Student: How does a nanobody grip a surface where acidic and basic side chains crowd around a few hydrophobic ones? The site spans a helix, a loop and a strand of a bacterial arsenate reductase (glutaredoxin).

The target sequence is: MSKVTIYHKPTCTTSKKALKKLEEMGIDFDVVKYYETPFTKNKLKGLLKKAGLKPADILRKRAKEYKELDFKNKNYTQDEILSFLVDNPDLIERPIIEKGDKAILARPVEKIDEFLK

The starting nanobody is: QVQLQESGGGLVQAGGSLRLSCTTSGFTFSDYALSWFRQAPGEEREFVGAILLDVDLIDYADSVEGRFTISRDNAKNTFYLQMNSLKTEDTAVYYCARLSRPGSMSRNPRGYDVWGQGTQVTVSS

Folding the sequences together gives this model.
């Protein structure tokens, strides 16, 4: 069976709900606290590919860095956005659930049900 | 050397309570899922519950949820199983165990690399 991994932020309500949902399902899973074990550029790029998402799709608009980097007015390339995500973990929308060669951004948390079916 | 040791088993009447302890050494207590399993004669080891302290996650088997509580004392590197409302079907040898991968959860005993020696719990009617 493919290993399930949650990319988790312990203080985020949605991320905590996702973690609890995985526990209630009784499946095996790994927890990666990506603030403490940061993504490499290659790792995050690969994870986004598994999810069918571009770097821009996981920008967290509430992050301080979203305003500071002026994403509202700037046209950064996807590679530039990927670099900003790697350098600024708070920009990364969470949680991300990975299983095998697939992944999702679990917002809303209910997406986990269909993804792990 | 990684070691786990159970204590607190014994004979108790149905409806009673018992508290098991698992003292750990040789690893960072908070990094690993720590679990209780039990085994009745002729049966497979059955998941009872687990704690992964690092993310404040506690998991229970359906058969014990509401009756059993896992807690810990970080200063003593010890975690506990408080067993209330005991039933004769709770009779078993209880083991504590550590999951081999840090930062992970599993109910499958095959994922656990270090086991205590076990403590007998006998619930009489």

Tutor: Polar groups give up water when they are covered, so a binder has to repay that cost with new interactions. Every structure and binding effect we discuss is predicted by computation, not measured. Numbering runs sequentially along each chain, without an antibody scheme.

Student: What happens when the binder's Asp54, in CDR2, goes to Phe?

Tutor: Predicted binding is stronger. Asp54 forms a salt bridge with target Lys33, whereas Phe lies against target Val31 and Lys33 and hydrogen-bonds to Lys33 through its backbone. Binder Val55 also reaches Val31. The added packing seems to outweigh the charge pair, and this variant becomes the reference.

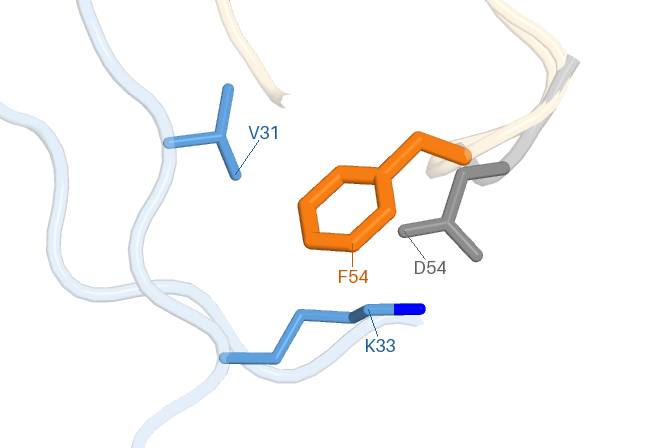
Asp54 to Phe beside target Val31 and Lys33, with the old side chain gray, the new one orange and target residues blue. Only one of the repeated predictions is pictured each time, with dashes for its possible hydrogen bonds; the discussion ignores those that don't recur across predictions.

Student: And Ser104 to Ile, in the binder's CDR3?

Tutor: That is a large predicted loss. Ser104 touches target Asp30 and hydrogen-bonds to it, while the Ile variant cannot be placed reliably on the target. A branched hydrocarbon may suit this acidic spot poorly.

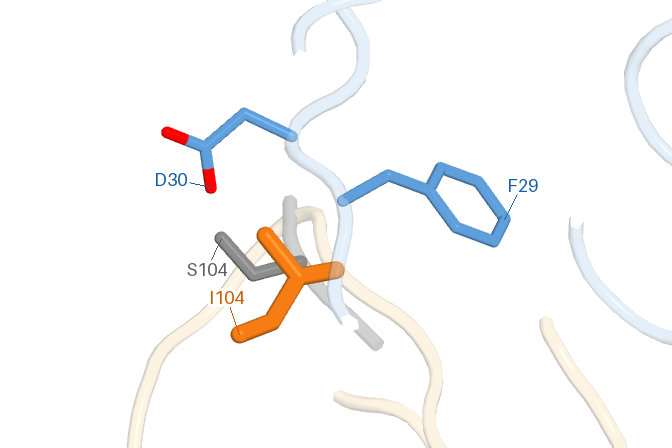
Ser104 to Ile near target Phe29 and Asp30.

Student: What about Arg107 to Val, further along CDR3?

Tutor: Predicted binding is much weaker. In the reference, Arg107 makes a salt bridge with target Glu23 and rests against target Gly26. With Val, no dependable binding arrangement emerges, plausibly because a short, neutral side chain cannot replace that bridge.

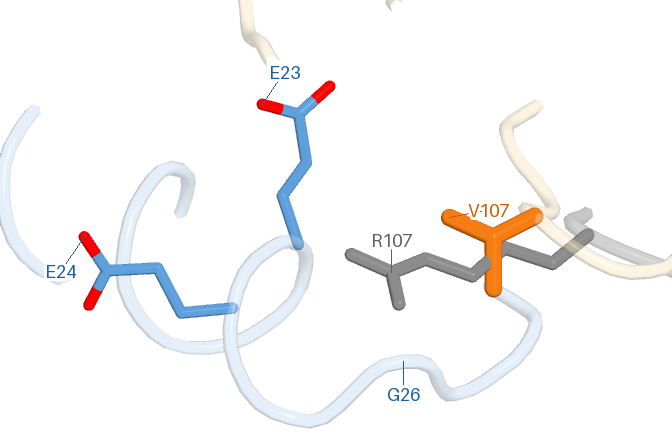
Arg107 to Val near target Glu23, Glu24 and Gly26.

Student: Back in CDR2, what does Asp59 to Ala do?

Tutor: It is expected to enhance affinity. Asp59 holds a negative charge close to target Glu23. Ala keeps the contact and presumably relieves the repulsion, although binder Leu57 loses touch with target Leu19. The reference now carries Phe54 and Ala59.

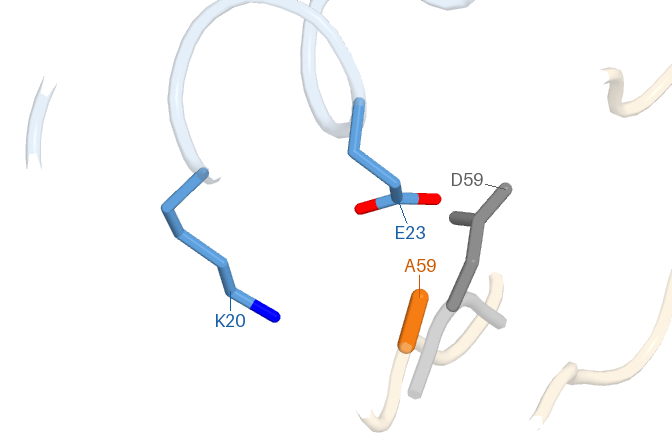
Asp59 to Ala near target Lys20 and Glu23.

Student: How does Met105 to Asn fare in CDR3?

Tutor: Predicted binding is sharply reduced. Met105 lies against target Phe29, and their backbones share a hydrogen bond. Asn instead bonds to target Gly26 and Asp28, and the binder shifts. Its Gly103 switches backbone partner from target Val31 to Phe29, and its Phe54 stops packing against the target. Met may therefore help hold the loop in register along the target strand.

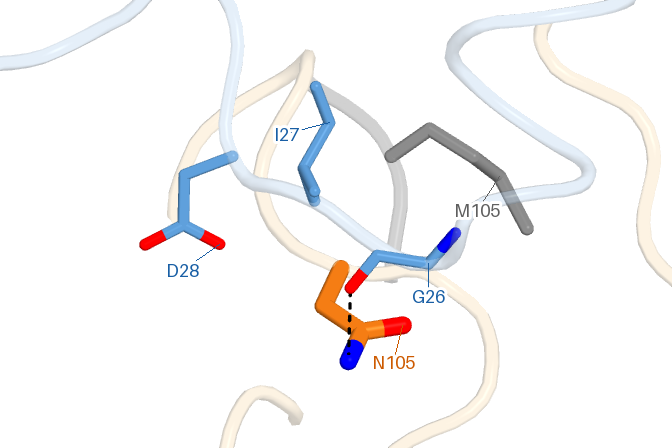
Met105 to Asn near target Gly26, Ile27 and Asp28, with the old binder laid onto the new pose.

Student: Suppose Val55 to Phe in CDR2 comes together with Ser104 to Tyr.

Tutor: The pair is predicted to be very harmful. Phe55 keeps Val's contacts with target Leu19 and Val31 and adds His8 and Lys33. Tyr104 leaves target Asp30 for Asp28 and Phe29. Binder Leu57 gains packing, but binder Phe54 loses its Val31 contact and its bond to Lys33, and binder Ile58 loses a backbone bond to target Lys20. Crowding in CDR2 is possible, though this variant cannot separate the two mutations.

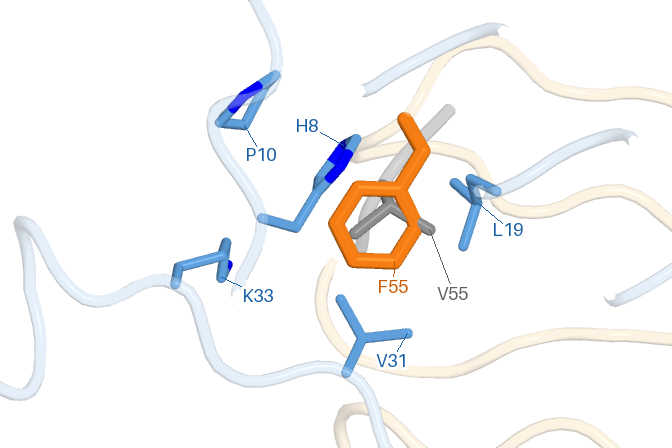
Val55 to Phe among target His8, Pro10, Leu19, Val31 and Lys33.

Student: And Gly103 to Asn with Ser104 to Tyr, both in CDR3?

Tutor: Predicted binding is improved, and both join the reference. Asn103 keeps the backbone hydrogen bond to target Val31. Tyr104 gives up Ser's bond to target Asp30 but spreads across Asp28, Phe29 and Asp30. In CDR2, Leu57 gains target Leu19 and Lys20, while Phe54, Val55 and Ile58 each lose a contact. Broader coverage of the strand may help, but neither mutation can take the credit alone.

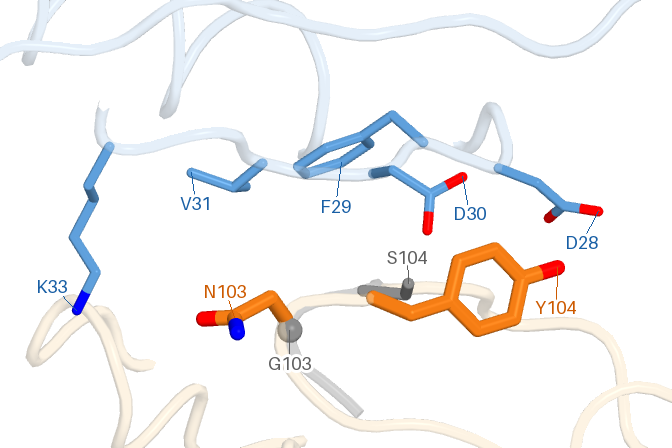
Gly103 to Asn and Ser104 to Tyr along target Asp28, Phe29, Asp30, Val31 and Lys33.

Student: What comes of Tyr104 to Pro with Arg107 to Leu?

Tutor: A large predicted loss, with no trustworthy placement of the binder. The pair removes both the ring covering the target strand and the charge that pairs with target Glu23. Either could matter.

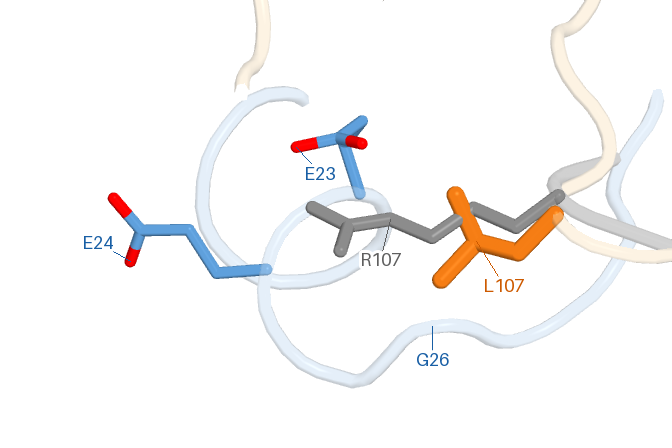
Arg107 to Leu near target Glu23, Glu24 and Gly26, with the variant laid onto the earlier design's pose.

Student: How about Arg107 to Ser by itself?

Tutor: It is expected to reduce affinity greatly. The salt bridge to target Glu23 disappears, Ser finds no lasting partner, and the binder sits differently. Polarity alone seems insufficient here without reach and charge.

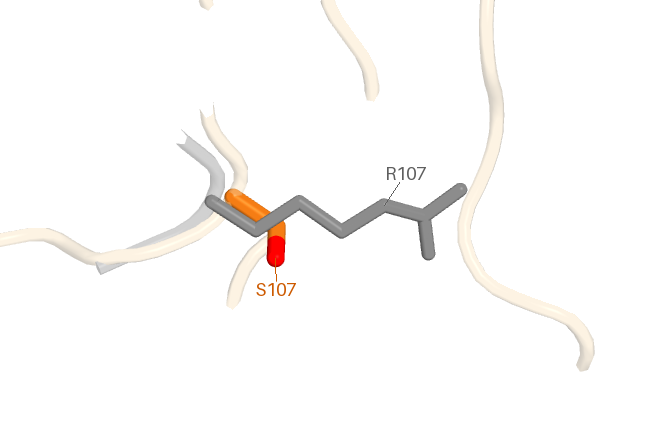
Arg107 to Ser, with the old binder laid onto the new pose and no target residue close enough to draw.

Student: What does Asn103 to Ile do?

Tutor: Predicted binding is far weaker. Ile keeps the backbone bond to target Val31 and even adds packing there, so the contacts do not explain the result. One possibility is that branching next to the backbone strains a loop shape that Gly and Asn adopt easily.

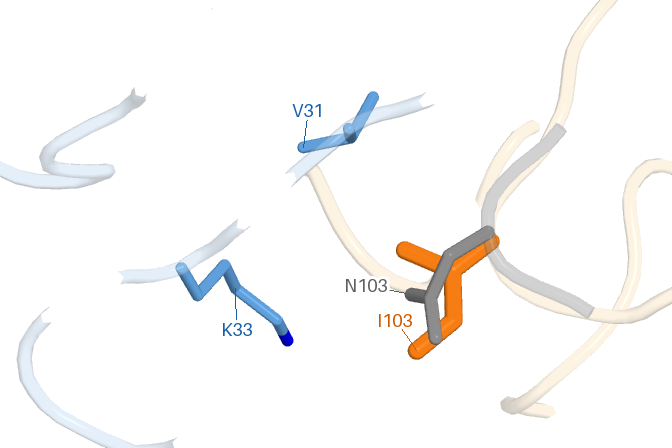
Asn103 to Ile near target Val31 and Lys33.

Student: And Arg101 to Phe, earlier in CDR3?

Tutor: That is predicted to be harmful. Arg101 forms a salt bridge with target Asp30, whereas Phe makes no consistent contact. The binder apparently gives up a charge pair for nothing in return.

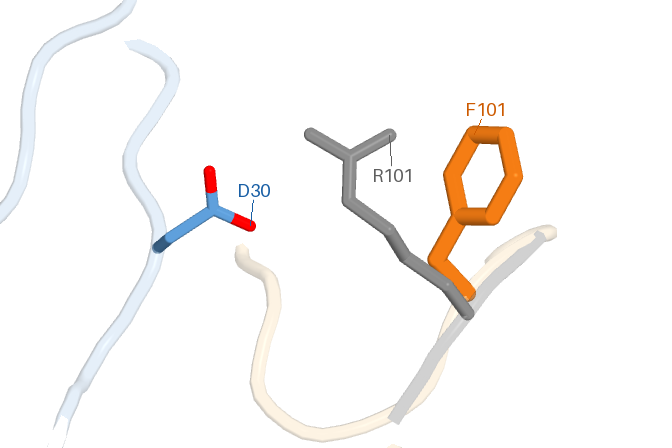
Arg101 to Phe near target Asp30.

Student: What about Ser106 to Arg in the same loop?

Tutor: Predicted binding is reduced. Ser106 touches target Asp28 and hydrogen-bonds to it. Arg forms a salt bridge there instead, while binder Met105 loses contact with target Glu23. A long, flexible side chain may cost more to accommodate than its charge repays.

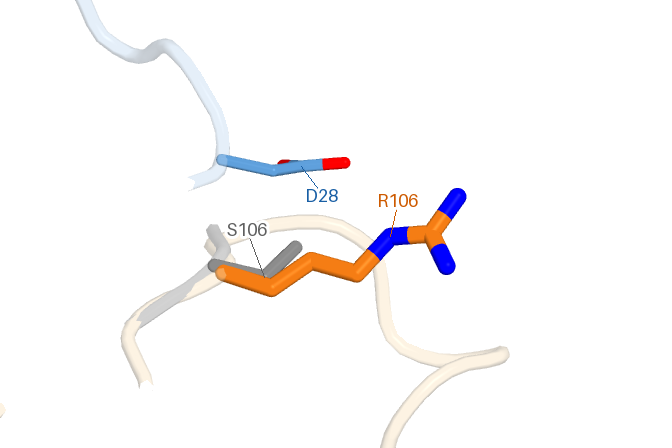
Ser106 to Arg beside target Asp28.

Student: Suppose Asn103 to Val is combined with Met105 to Lys.

Tutor: The predicted loss is large. In the reference, these positions pair with the backbone of target Val31 and Phe29, and Met nestles against target Glu23 and Phe29. The variant has no reliable bound arrangement. Branching at 103 or a charge at 105 could be responsible, or both.

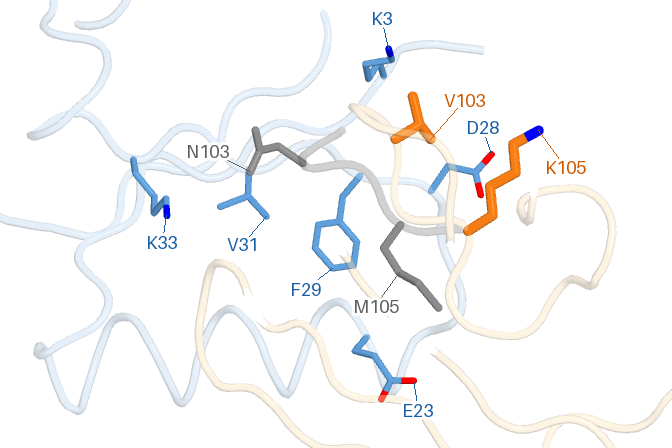
Asn103 to Val and Met105 to Lys near target Lys3, Glu23, Asp28, Phe29, Val31 and Lys33.

Student: How does Tyr104 to Asn fare?

Tutor: Predicted binding is much reduced. Asn hydrogen-bonds to target Lys3 and Asp30 but no longer covers Asp28 and Phe29. Binder Arg101 also loses its bridge to Asp30 and ends up near the positive Lys3. The new bonds seem a poor exchange for that packing and charge pairing.

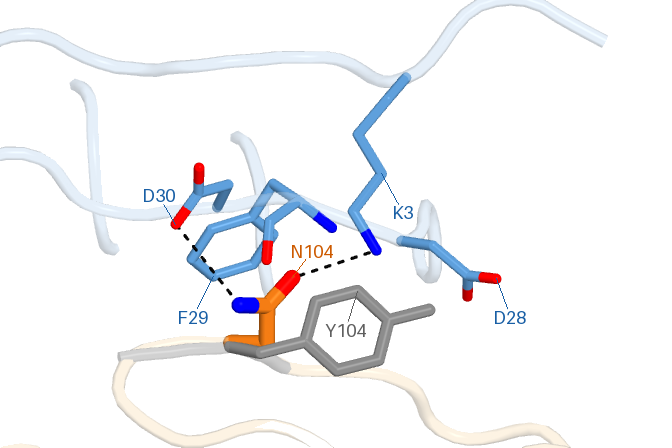
Tyr104 to Asn near target Lys3, Asp28, Phe29 and Asp30.

Student: And Tyr104 to Pro on its own?

Tutor: It is predicted to be very harmful, even with binder Arg107 intact. Tyr's contacts with target Asp28, Phe29 and Asp30 give way to an uncertain placement. Pro lacks the broad aromatic face and constrains the backbone, which may disturb the pairing on either side.

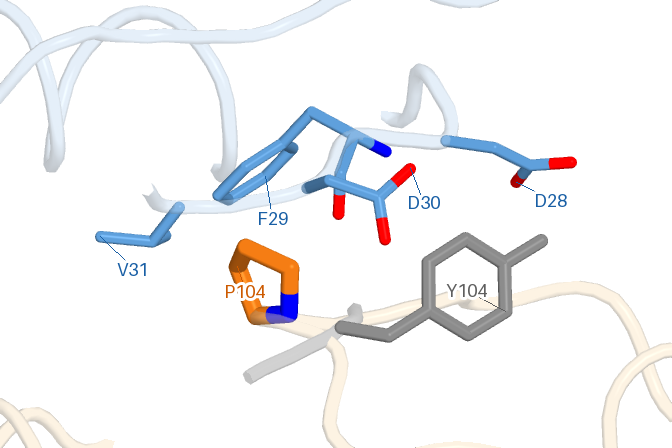
Tyr104 to Pro near target Asp28, Phe29, Asp30 and Val31, with the variant laid onto the earlier design's pose.

Student: What follows from Ser106 to Gly?

Tutor: Predicted binding is weaker. Gly only grazes target Ile27 and Asp28, and Ser's hydrogen bond to Asp28 is gone. That missing bond, perhaps with a looser loop, is the likely cost.

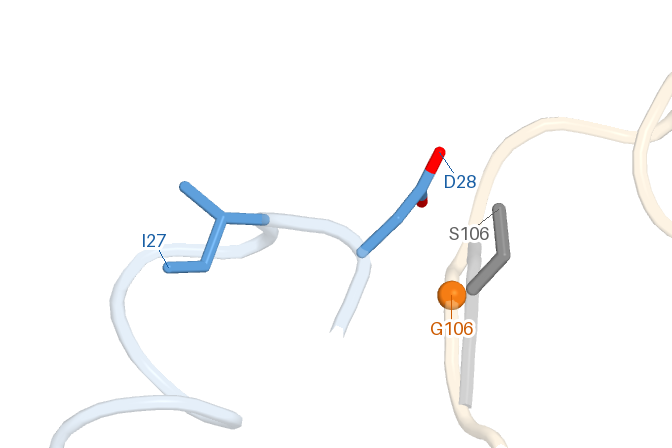
Ser106 to Gly near target Ile27 and Asp28.

Student: What about Ala59 to Lys in CDR2?

Tutor: That gives a large predicted loss. Lys keeps the contact with target Glu23 and adds packing and a salt bridge with target Glu24, so the contacts offer no explanation. Since Ala fares better than both Asp and Lys, this position may prefer something small and neutral.

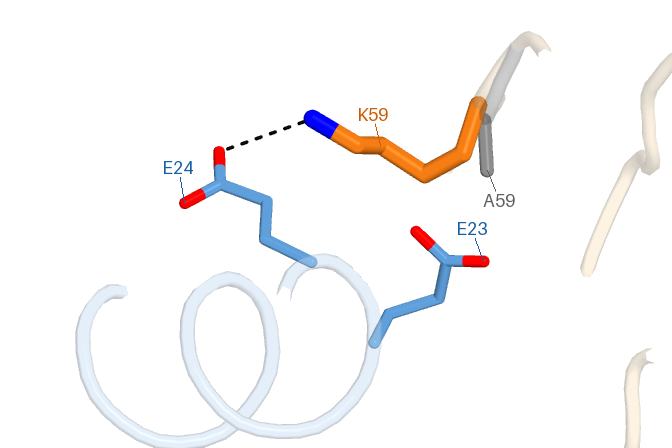
Ala59 to Lys beside target Glu23 and Glu24.

Student: And Arg107 to Lys?

Tutor: Predicted binding is essentially unchanged. Lys preserves the salt bridge to target Glu23, lies against that residue and bonds to its backbone, while binder Met105 loses its Glu23 contact. A long, positive side chain appears to be what counts. The reference keeps Arg.

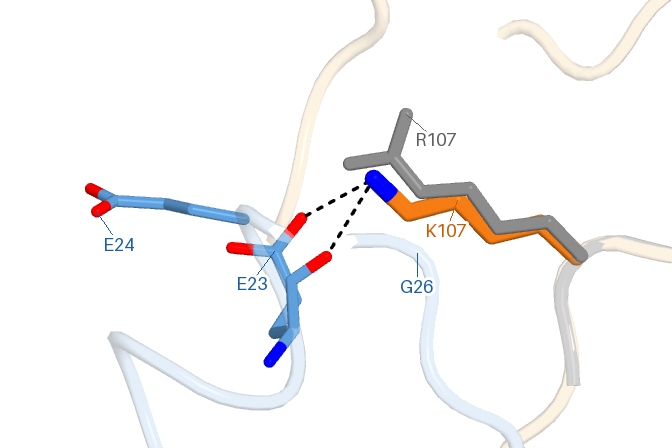
Arg107 to Lys near target Glu23, Glu24 and Gly26.

Student: Which design comes out best overall?

Tutor: The one carrying Asp54 to Phe, Asp59 to Ala, Gly103 to Asn and Ser104 to Tyr. Its predicted binding is much stronger than the starting nanobody's, and its interface is modelled with confidence.

Its sequence is: QVQLQESGGGLVQAGGSLRLSCTTSGFTFSDYALSWFRQAPGEEREFVGAILLFVDLIAYADSVEGRFTISRDNAKNTFYLQMNSLKTEDTAVYYCARLSRPNYMSRNPRGYDVWGQGTQVTVSS

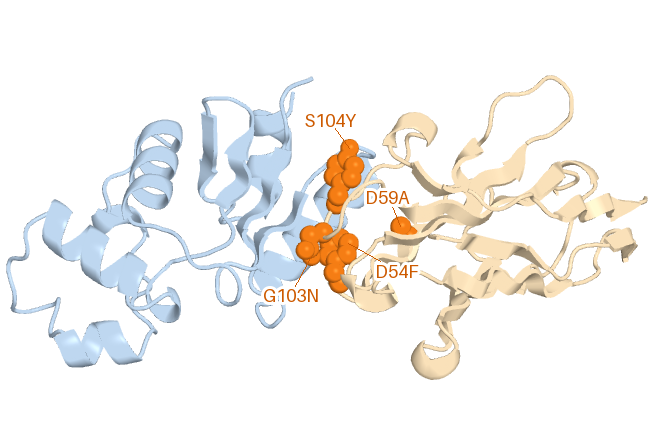
The whole final complex, with the target pale blue, the binder pale orange and the side chains that differ from the start as orange spheres.

Student: So what does this target want from a binder?

Tutor: The predictions favor a CDR3 whose backbone pairs with target Val31 and Phe29 through positions 103 and 105. They favor Asn103 together with a broad Tyr104, Met105 for packing, and a small hydrogen-bonding Ser106 at target Asp28. Positive charges flank this stretch, with Arg101 for target Asp30 and Arg or Lys at 107 for target Glu23. In CDR2 they favor nonpolar contacts, with Phe54 on target Val31 and with Val55, Leu57 and a small Ala59 against the helix.

They disfavor Asp or Lys at 59, Phe at 101, Ile at 103, Ile, Asn or Pro at 104, Asn at 105, Arg or Gly at 106, and a short, neutral residue at 107. An extra salt bridge or more packing does not by itself bring a predicted gain, so each side chain is best judged along with what happens to its neighbors.